# Nanobody Recognition of a Holo-[acyl-carrier-protein] Synthase

The target is holo-[acyl-carrier-protein] synthase from Microbacteriaceae, an enzyme that attaches the phosphopantetheine arm to acyl carrier protein. The binder is a nanobody. Structures and outcomes alike are computed, not measured: each change's effect was inferred from how a structure prediction model rated the interface.

Target: MTLRVHVGTDLVTISRIDAMTVKGGRDWLESIWTAQELAYSELRPDRLATRWAAKEATIKALGLGIGRIEPIDIEIVSTSGAAPSLRLSASAERRASEMKVTSMSVSLSHERDLALAYVALLAEE

Starting design: QVQLVESGGGLVQTGDSLRLSCAASGRTFSTAVMGWFRQAPGKERELVAAIFWENGYTYYADFAKGRFTISRDNAKNMLYLRMSSLKPEDTAVYYCAAREPARGARGPYGYQYWGQGTQVTVSS

Backbone model:
């Protein structure tokens, strides 16, 4: 059994993501972020933007598939005192299964008007 | 320049209701996010409720759900927080705050504009 590391990263402008959320309606917001992500975010632009970056980074790490991976299918799970983690569903879960992903990690950061996410996946060949 | 002025605070008893108001001036808030925050002595400032001015999406902290209602009046450029079933734990200075995405994510919680605060004291 050979394991391979797949990575994805994304860097976004917090104010750009915030402008998109302010323009969007409830349906649009709920098509991108899960209910738990919206609750955790408290609608803070840095928290929304880091979760956006994490979804994009995850899609990059899952790579090549033909079908679309929807951002709503990638949830960043946040609990007090713990590092964030990923929960995949539907389109993202299907792609992760195709790749034989066995482990996933995410790290988030923000500074000034920038939000960064880094995702690493461990997958079997 | 945006200016925010809170009013409506005061001393009330447990179980009472109170309505806070925030007068906003300086320009139209069609793209703003407005919020109410509170800070009790010795504690960190915490979000109570927020509203996206244009689309009306609202958020409530767990302690506020079912008891507090955020609302706005676009014509008067007013933000409101109606608080009911007040408890001594709700005692705090309440602040009105606003952010505009084009200004970047600066200031506490990403909010650039803050009022001076209004004291709410709930006695047992």
């Amino acid at each position: 059994m050979t394991l391979r590391v797949h990575v994805g990263t994304d860097l976004v402008t917090i104010s750009r993501i915030d402008a998109m959320t302010v323009k969007g309606g409830r349906d649009w917001l709920e098509s991108i972020w899960t209910a738990q992500e919206l609750a955790y975010s408290e609608l803070r632009p840095d928290r929304l933007a880091t979760r956006w970056a994490a979804k994009e980074a995850t899609i990059k790490a899952l790579g090549l598939g033909i079908g679309r991976i929807e951002p709503i299918d990638i949830e960043i799970v946040s609990t007090s005192g713990a590092a964030p983690s990923l929960r995949l569903s539907a389109s993202a879960e299907r792609r992760a299964s195709e790749m034989k992903v066995t482990s996933m990690s995410v790290s988030l950061s923000h500074e000034r008007d920038l939000a960064l996410a880094y995702v690493a996946l461990l997958a079997e060949e | 320049q945006v200016q925010l002025v809170e009013s409506g605070g005061g001393l009330v008893q447990t179980g009472d209701s109170l309505r806070l108001s925030c007068a906003a001036s300086g320009r139209t808030f069609s793209t703003a996010v407005m919020g109410w925050f509170r800070q009790a002595p010795g504690k960190e400032r915490e979000l109570v409720a927020a509203i996206f001015w244009e689309n009306g999406y609202t958020y409530y902290a767990d302690f506020a759900k079912g008891r507090f209602t955020i609302s706005r009046d676009n014509a008067k450029n007013m933000l409101y927080l109606r608080m009911s079933s007040l408890k001594p734990e709700d005692t705090a200075v309440y602040y009105c705050a606003a952010r505009e995405p084009a200004r970047g994510a600066r200031g506490p919680y990403g909010y650039q504009y803050w009022g001076q605060g209004t004291q709410v004291t709930v006695s047992s």

Residues are numbered sequentially along each chain as shown, not by an antibody scheme.

The site combines target helices with nearby loops. In the starting model, binder residues F52, N55, Y57 and Y59, all in CDR2, lay over a patch that included the target's T21, V22, R26, L29, A39 and L43. From CDR3, R99 formed a salt bridge with the target's D18, and its side chain hydrogen-bonded to the backbone of L43. P101 packed against D18, A19 and V22, A105 against I14, and Y109 against R44.

Each variant below was compared with the running best, and its changes were carried forward only if it was predicted to bind better.

## 1. Y57M and A105S

The binder with Y57M and A105S was predicted to match the running best, so the starting design was kept. In CDR2, Y57 had packed on the target's R26, L29 and L43; M57 kept the first two. In CDR3, S105 still touched I14 and added a hydrogen bond from its backbone to D113. Methionine is large and nonpolar, which may be why it covered much of the same surface.

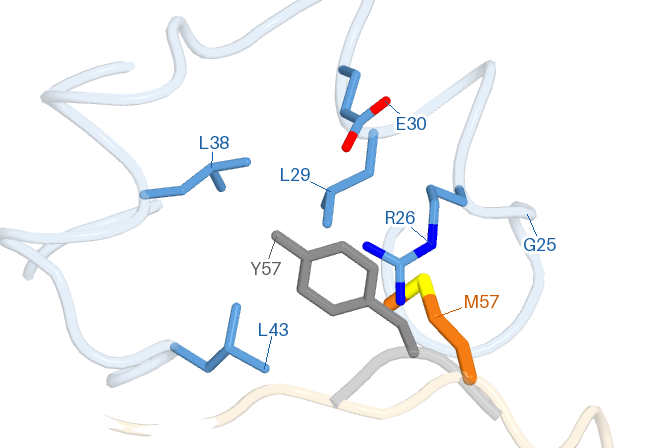
Y57M beside the target's R26, L29 and L43, with the old side chain in gray, the new one in orange and the target's residues in blue. Here and below, any dashes link polar atoms that lie close in one sampled model; the text goes by what most predictions agree on, which may be fewer bonds.

## 2. R99Y and Y109F

The interface after R99Y and Y109F was predicted to be far less stable, and the running best stood. R99 had held D18 through a salt bridge, while Y109 had packed on the target's R44. The model could not place either replacement with confidence. Tyrosine lacks arginine's positive charge, so the loss of the salt bridge probably contributed.

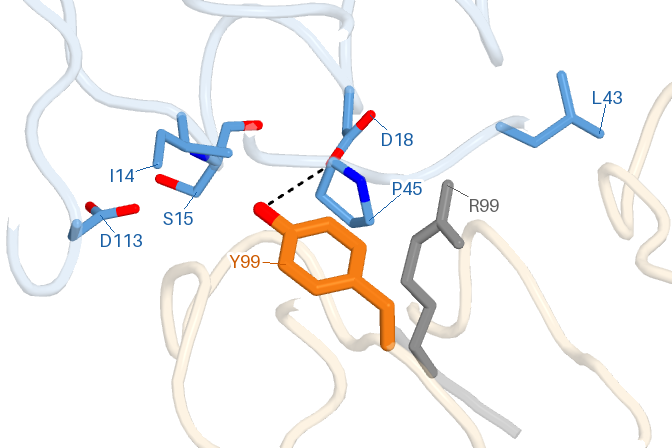
R99Y in CDR3, shown with the target's D18, L43 and P45.

## 3. R99L and P101L

The R99L and P101L changes together were predicted to hurt binding badly, and neither was kept. R99 had paired with D18 and P101 had packed on D18, A19 and V22; neither leucine could be positioned reliably. Leucine is uncharged and cannot replace the salt bridge, a likely part of the problem, though the effect of P101L was not isolated.

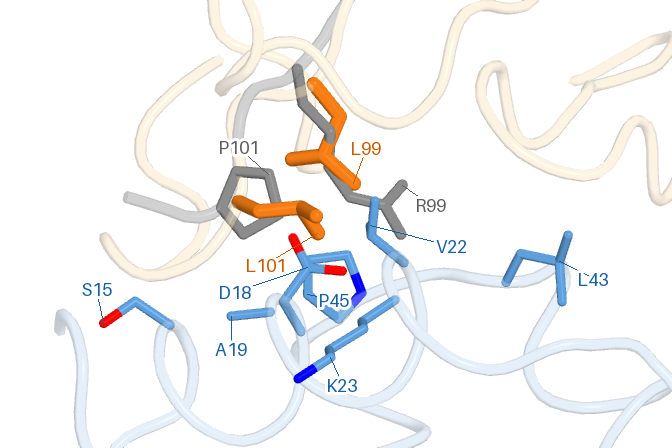
R99L and P101L laid onto the earlier design's pose, near the target's D18, A19, V22 and P45.

## 4. P101I and G104L

The P101I and G104L variant was built from the running best. Toward the target, it was predicted to be much the weaker binder, so the starting design remained in place. P101 had packed on D18, A19 and V22, while G104 had made only marginal contact with S15 and D113. Neither new side chain had a dependable position. A bulky nonpolar leucine may suit the neighborhood of charged D113 poorly, but the two changes cannot be separated.

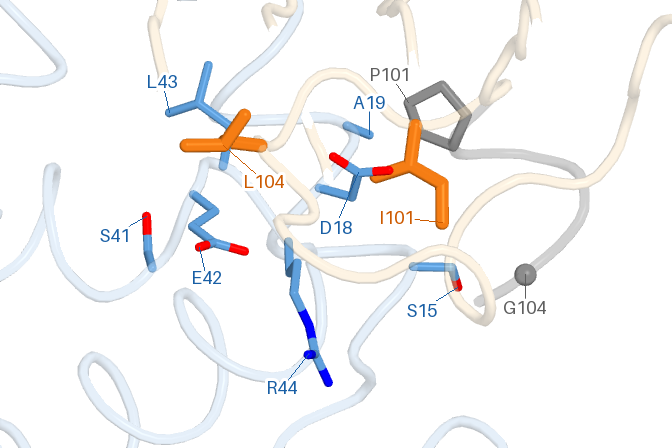
P101I and G104L laid onto the earlier design's pose, near the target's S15, D18 and A19.

## 5. F52L and N55G

Within the binder, the F52L and N55G changes together were predicted to increase its affinity for the target, and both were carried forward. F52 had packed on T21, V22 and L43; L52 kept only L43. The side chain of N55 had hydrogen-bonded to the backbone of V22 and G24, whereas G55 used its own backbone to bond with R26. The framework residue L47 lost its contact with E42, but Y57 gained one with L38. That extra nonpolar contact may have helped; the contacts do not fully explain the gain.

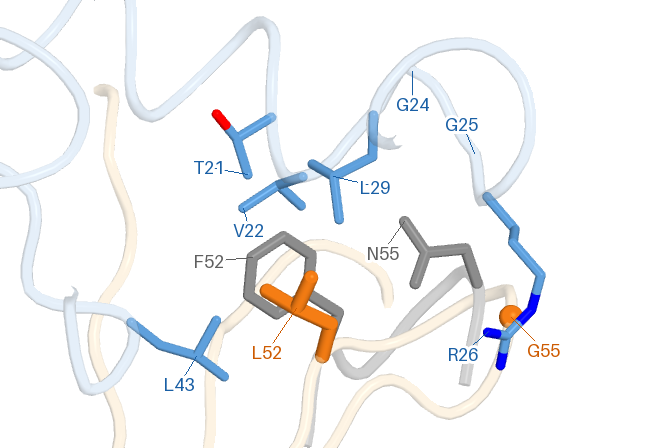
F52L and N55G in CDR2, with the target's T21, V22, G24, R26 and L43.

## 6. G55N and P101R

Assessed with G55N and P101R, the binder was predicted to underperform the running best, which was retained. N55 recovered side-chain hydrogen bonds to the backbone of V22 and G24, but R101 packed only on V22, losing D18 and A19. The pose shifted: E54 and A102 gained contacts, while Y57 lost L38 and P108 lost its backbone hydrogen bond to R44. The lost packing may have outweighed the gains, though neither change was tested alone.

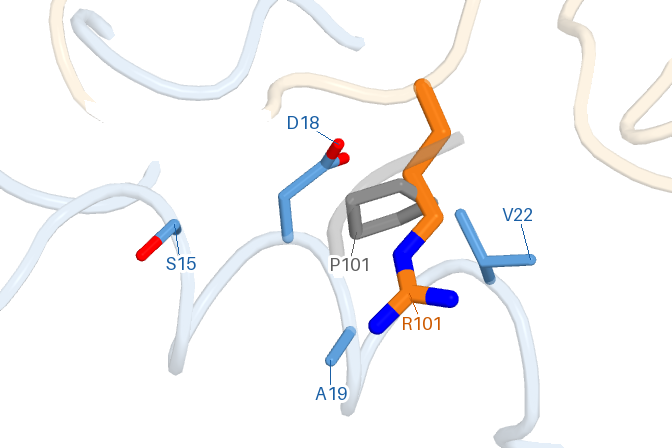
P101R in CDR3, near the target's D18, A19 and V22.

## 7. Y57M and P101R

The binder with Y57M and P101R was predicted to underperform the running best by a wide margin, and the changes were dropped. Y57 now packed on R26, L29, E30 and L38, and P101 on D18, A19 and V22. Both replacements lacked a trustworthy placement. Methionine had been tolerated alongside A105S in the starting design, but here both the partner change and the background differed, so the cause remains open.

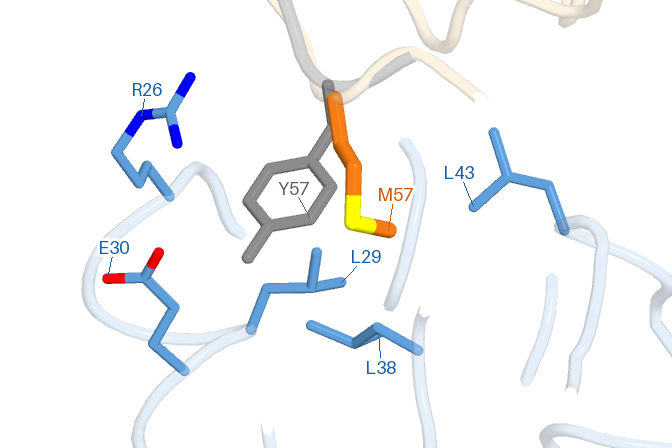
Y57M laid onto the earlier design's pose, with the target's R26, L29, E30 and L38.

## 8. T31V and Y57Q

The interface after T31V and Y57Q was predicted to be far less stable, leaving the running best unchanged. T31, in CDR1, had only grazed V22, while Y57 had packed on R26, L29, E30 and L38. The model settled on no clear position for V31 or Q57. Glutamine is polar and has no aromatic ring, so it was probably a poor match for the leucines beneath Y57.

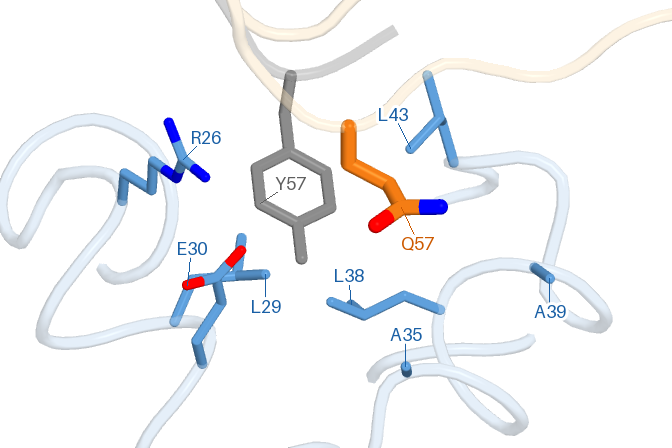
Y57Q in CDR2, with the target's R26, L29, E30 and L38.

## 9. I51W and Y57A

The I51W and Y57A changes were predicted to hurt binding severely, and neither was adopted. I51 had only brushed L43, and W51 found no lasting contact with the target. A57 gave up the packing on R26, L29, E30 and L38 for a slight touch on G25. The pose shifted, and L47 gained contacts with E42 and L43. Alanine is probably too small to cover the surface that tyrosine had filled.

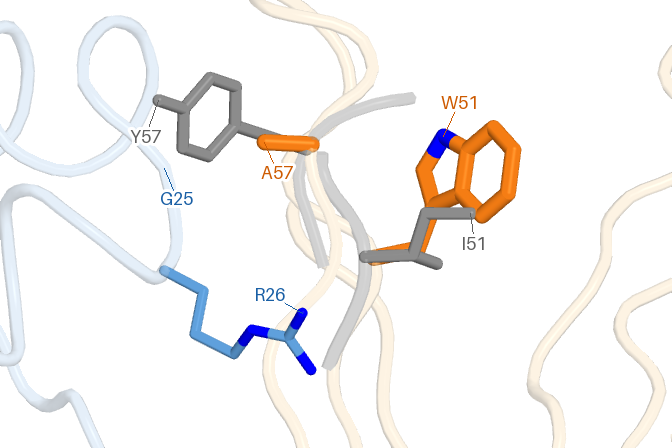
I51W and Y57A near the target's G25 and R26, with the old binder laid onto the new pose.

## 10. R99Y and Y109F

This R99Y and Y109F variant was built from the running best, now carrying L52 and G55. Toward the target, it was again predicted to be far the weaker binder, so nothing was carried forward. R99 still bridged to D18, and Y109 now hydrogen-bonded to E42 as well as packing on R44. Neither replacement was modelled with confidence. Losing arginine's charge opposite D18 again offers a plausible reason.

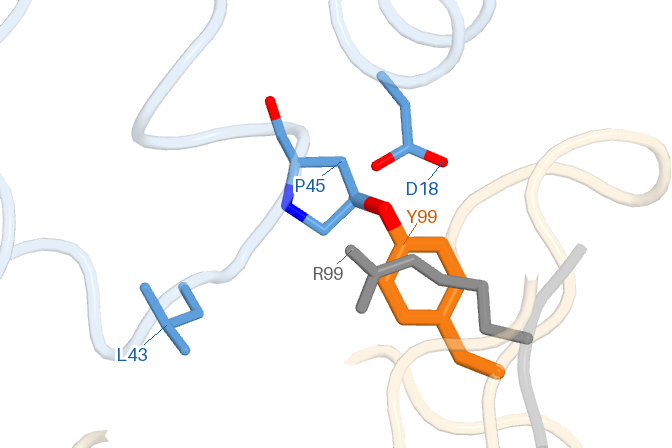
R99Y in CDR3, with the target's D18, L43 and P45.

## 11. F29S and Y109D

Within the binder, the F29S and Y109D changes together were predicted to increase its affinity for the target, and both joined the running best. Residue 29, in CDR1, had no lasting target contact before or after. D109 lost the hydrogen bond to E42 and the packing on R44. As the pose shifted, A102 packed on S15 and D18 and formed a backbone hydrogen bond to D18, while P101 lost D18 and A19. The new A102 contacts may have helped, but the changed residues' own contacts do not explain the gain.

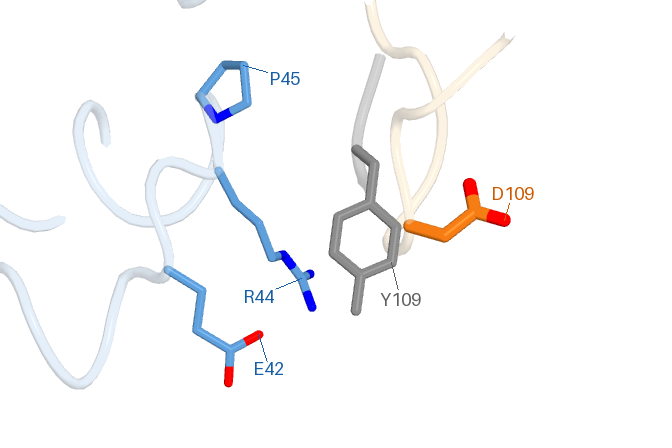
Y109D in CDR3, near the target's E42, R44 and P45.

## 12. L52F and Y57W

Assessed with L52F and Y57W, the binder was predicted to underperform the running best by far, and that design was kept. L52 had packed on V22 and G25, and Y57 on R26, L29, L38 and L43. Neither new aromatic residue could be placed convincingly. Tryptophan is larger than tyrosine and may not have fitted the same space, though L52F could also have contributed.

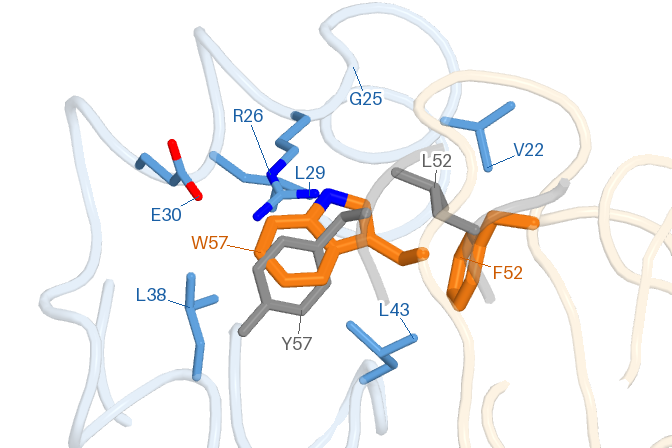
L52F and Y57W in CDR2, with the target's V22, G25, R26, L29, L38 and L43.

## 13. A50V and G104H

The binder with A50V and G104H was predicted to fall far short of the running best, and both changes were discarded. V50, in CDR2, gained packing on L43, as did L52 and Y59. H104 made only a faint contact with D113, and R99 lost its side-chain hydrogen bond to the backbone of L43. That lost polar contact may have mattered more than the added nonpolar packing.

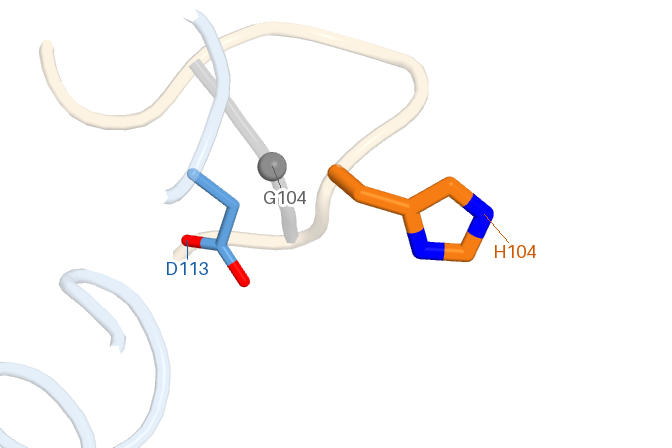
G104H in CDR3, beside the target's D113.

## 14. Y59W and R99K

The interface after Y59W and R99K was predicted to be far less stable, so the running best was unaltered. Y59, in CDR2, had packed on A39 and E42; R99 had bridged to D18, bonded to the backbone of L43 and packed on P45. Neither replacement held a well-defined position. Lysine keeps the positive charge, so charge alone may not be enough at 99, but Y59W clouds that reading.

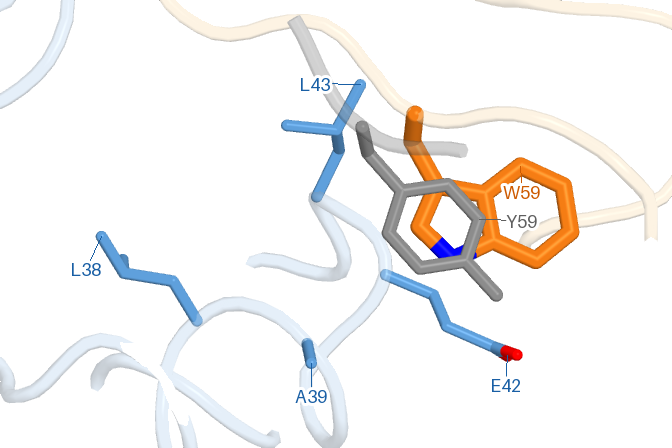
Y59W in CDR2, with the target's L38, A39, E42 and L43.

## 15. Y57S and R99K

The Y57S and R99K changes together were predicted to hurt binding greatly, and neither was retained. Y57 had packed on R26, L29, L38 and L43, while R99 had made its usual contacts with D18, L43 and P45. Both new side chains were left without a reliable pose. Serine is small and polar, so it probably could not replace tyrosine's broad packing; the share due to R99K is unknown.

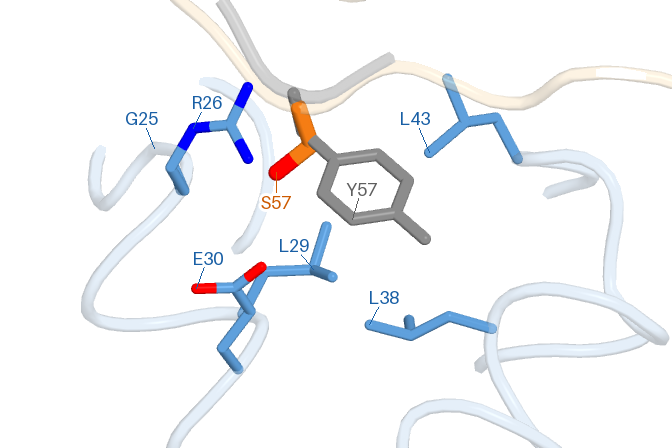
Y57S laid onto the earlier design's pose, with the target's R26, L29, L38 and L43.

## 16. L52Y and G104N

The L52Y and G104N variant was built from the running best. Toward the target, it was predicted to be the stronger binder, and both changes were carried forward. L52 had packed on V22 and G25; Y52 packed on T21, V22, L29 and L43 and hydrogen-bonded to T21. N104 packed on D113, which G104 had hardly reached. Nearby, A32 gained V22, A50 gained L43, and G55 formed a backbone-to-backbone hydrogen bond with V22. Tyrosine's combination of an aromatic ring and a polar hydroxyl plausibly suits this mixed surface.

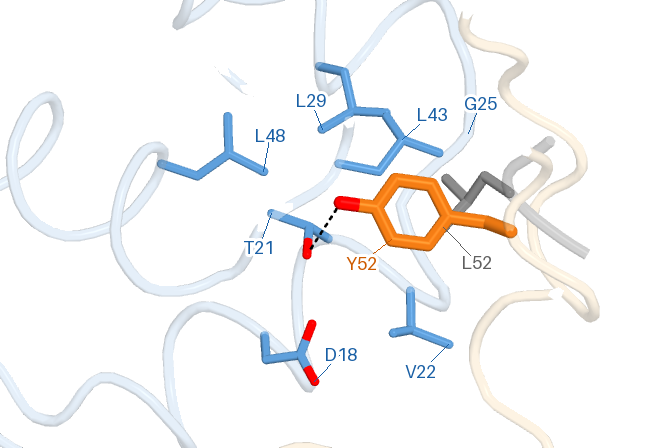
L52Y in CDR2, with the target's T21, V22, L29 and L43.

## The final design

This last variant was the overall best, predicted to bind far more strongly than the starting design. It carries F29S, F52Y, N55G, G104N and Y109D relative to the start.

Final design: QVQLVESGGGLVQTGDSLRLSCAASGRTSSTAVMGWFRQAPGKERELVAAIYWEGGYTYYADFAKGRFTISRDNAKNMLYLRMSSLKPEDTAVYYCAAREPARNARGPDGYQYWGQGTQVTVSS

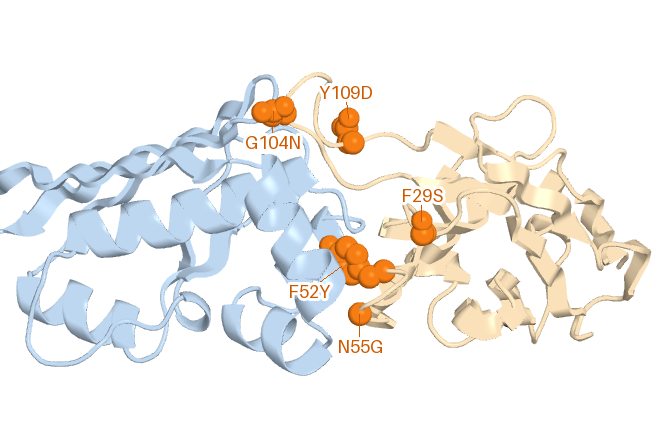
The whole final complex, with the target in pale blue, the binder in pale orange and the side chains that differ from the start as orange spheres.

## What this target wants from a binder

The predictions favor a broad aromatic surface from CDR2 and a positively charged anchor from CDR3. At binder position 57, tyrosine covers the target's R26, L29, L38 and L43. Glutamine, alanine, serine and tryptophan all appeared in much weaker variants, and methionine held up in only one of two pairings. At 52, tyrosine is favored for packing on T21, V22, L29 and L43 while bonding to T21. At 55, glycine appeared in the improved designs, and returning to asparagine coincided with a loss.

At 99, arginine is the residue to keep, facing the target's D18, the L43 backbone and P45. Tyrosine, leucine and even lysine accompanied large predicted losses. Proline at 101 is also best left alone, since leucine, isoleucine and arginine all came with weaker predictions. At 104, near D113, polar asparagine is favored over leucine or histidine. At 109, aspartate was accepted without a lasting contact of its own, so tyrosine's contacts there seem dispensable.

These lessons remain provisional because every variant paired two changes, and no position was tested alone. The safest course is to preserve Y57 and R99, keep Y52 over the T21–L43 patch, and avoid small or strongly polar replacements at 57 and uncharged ones at 99.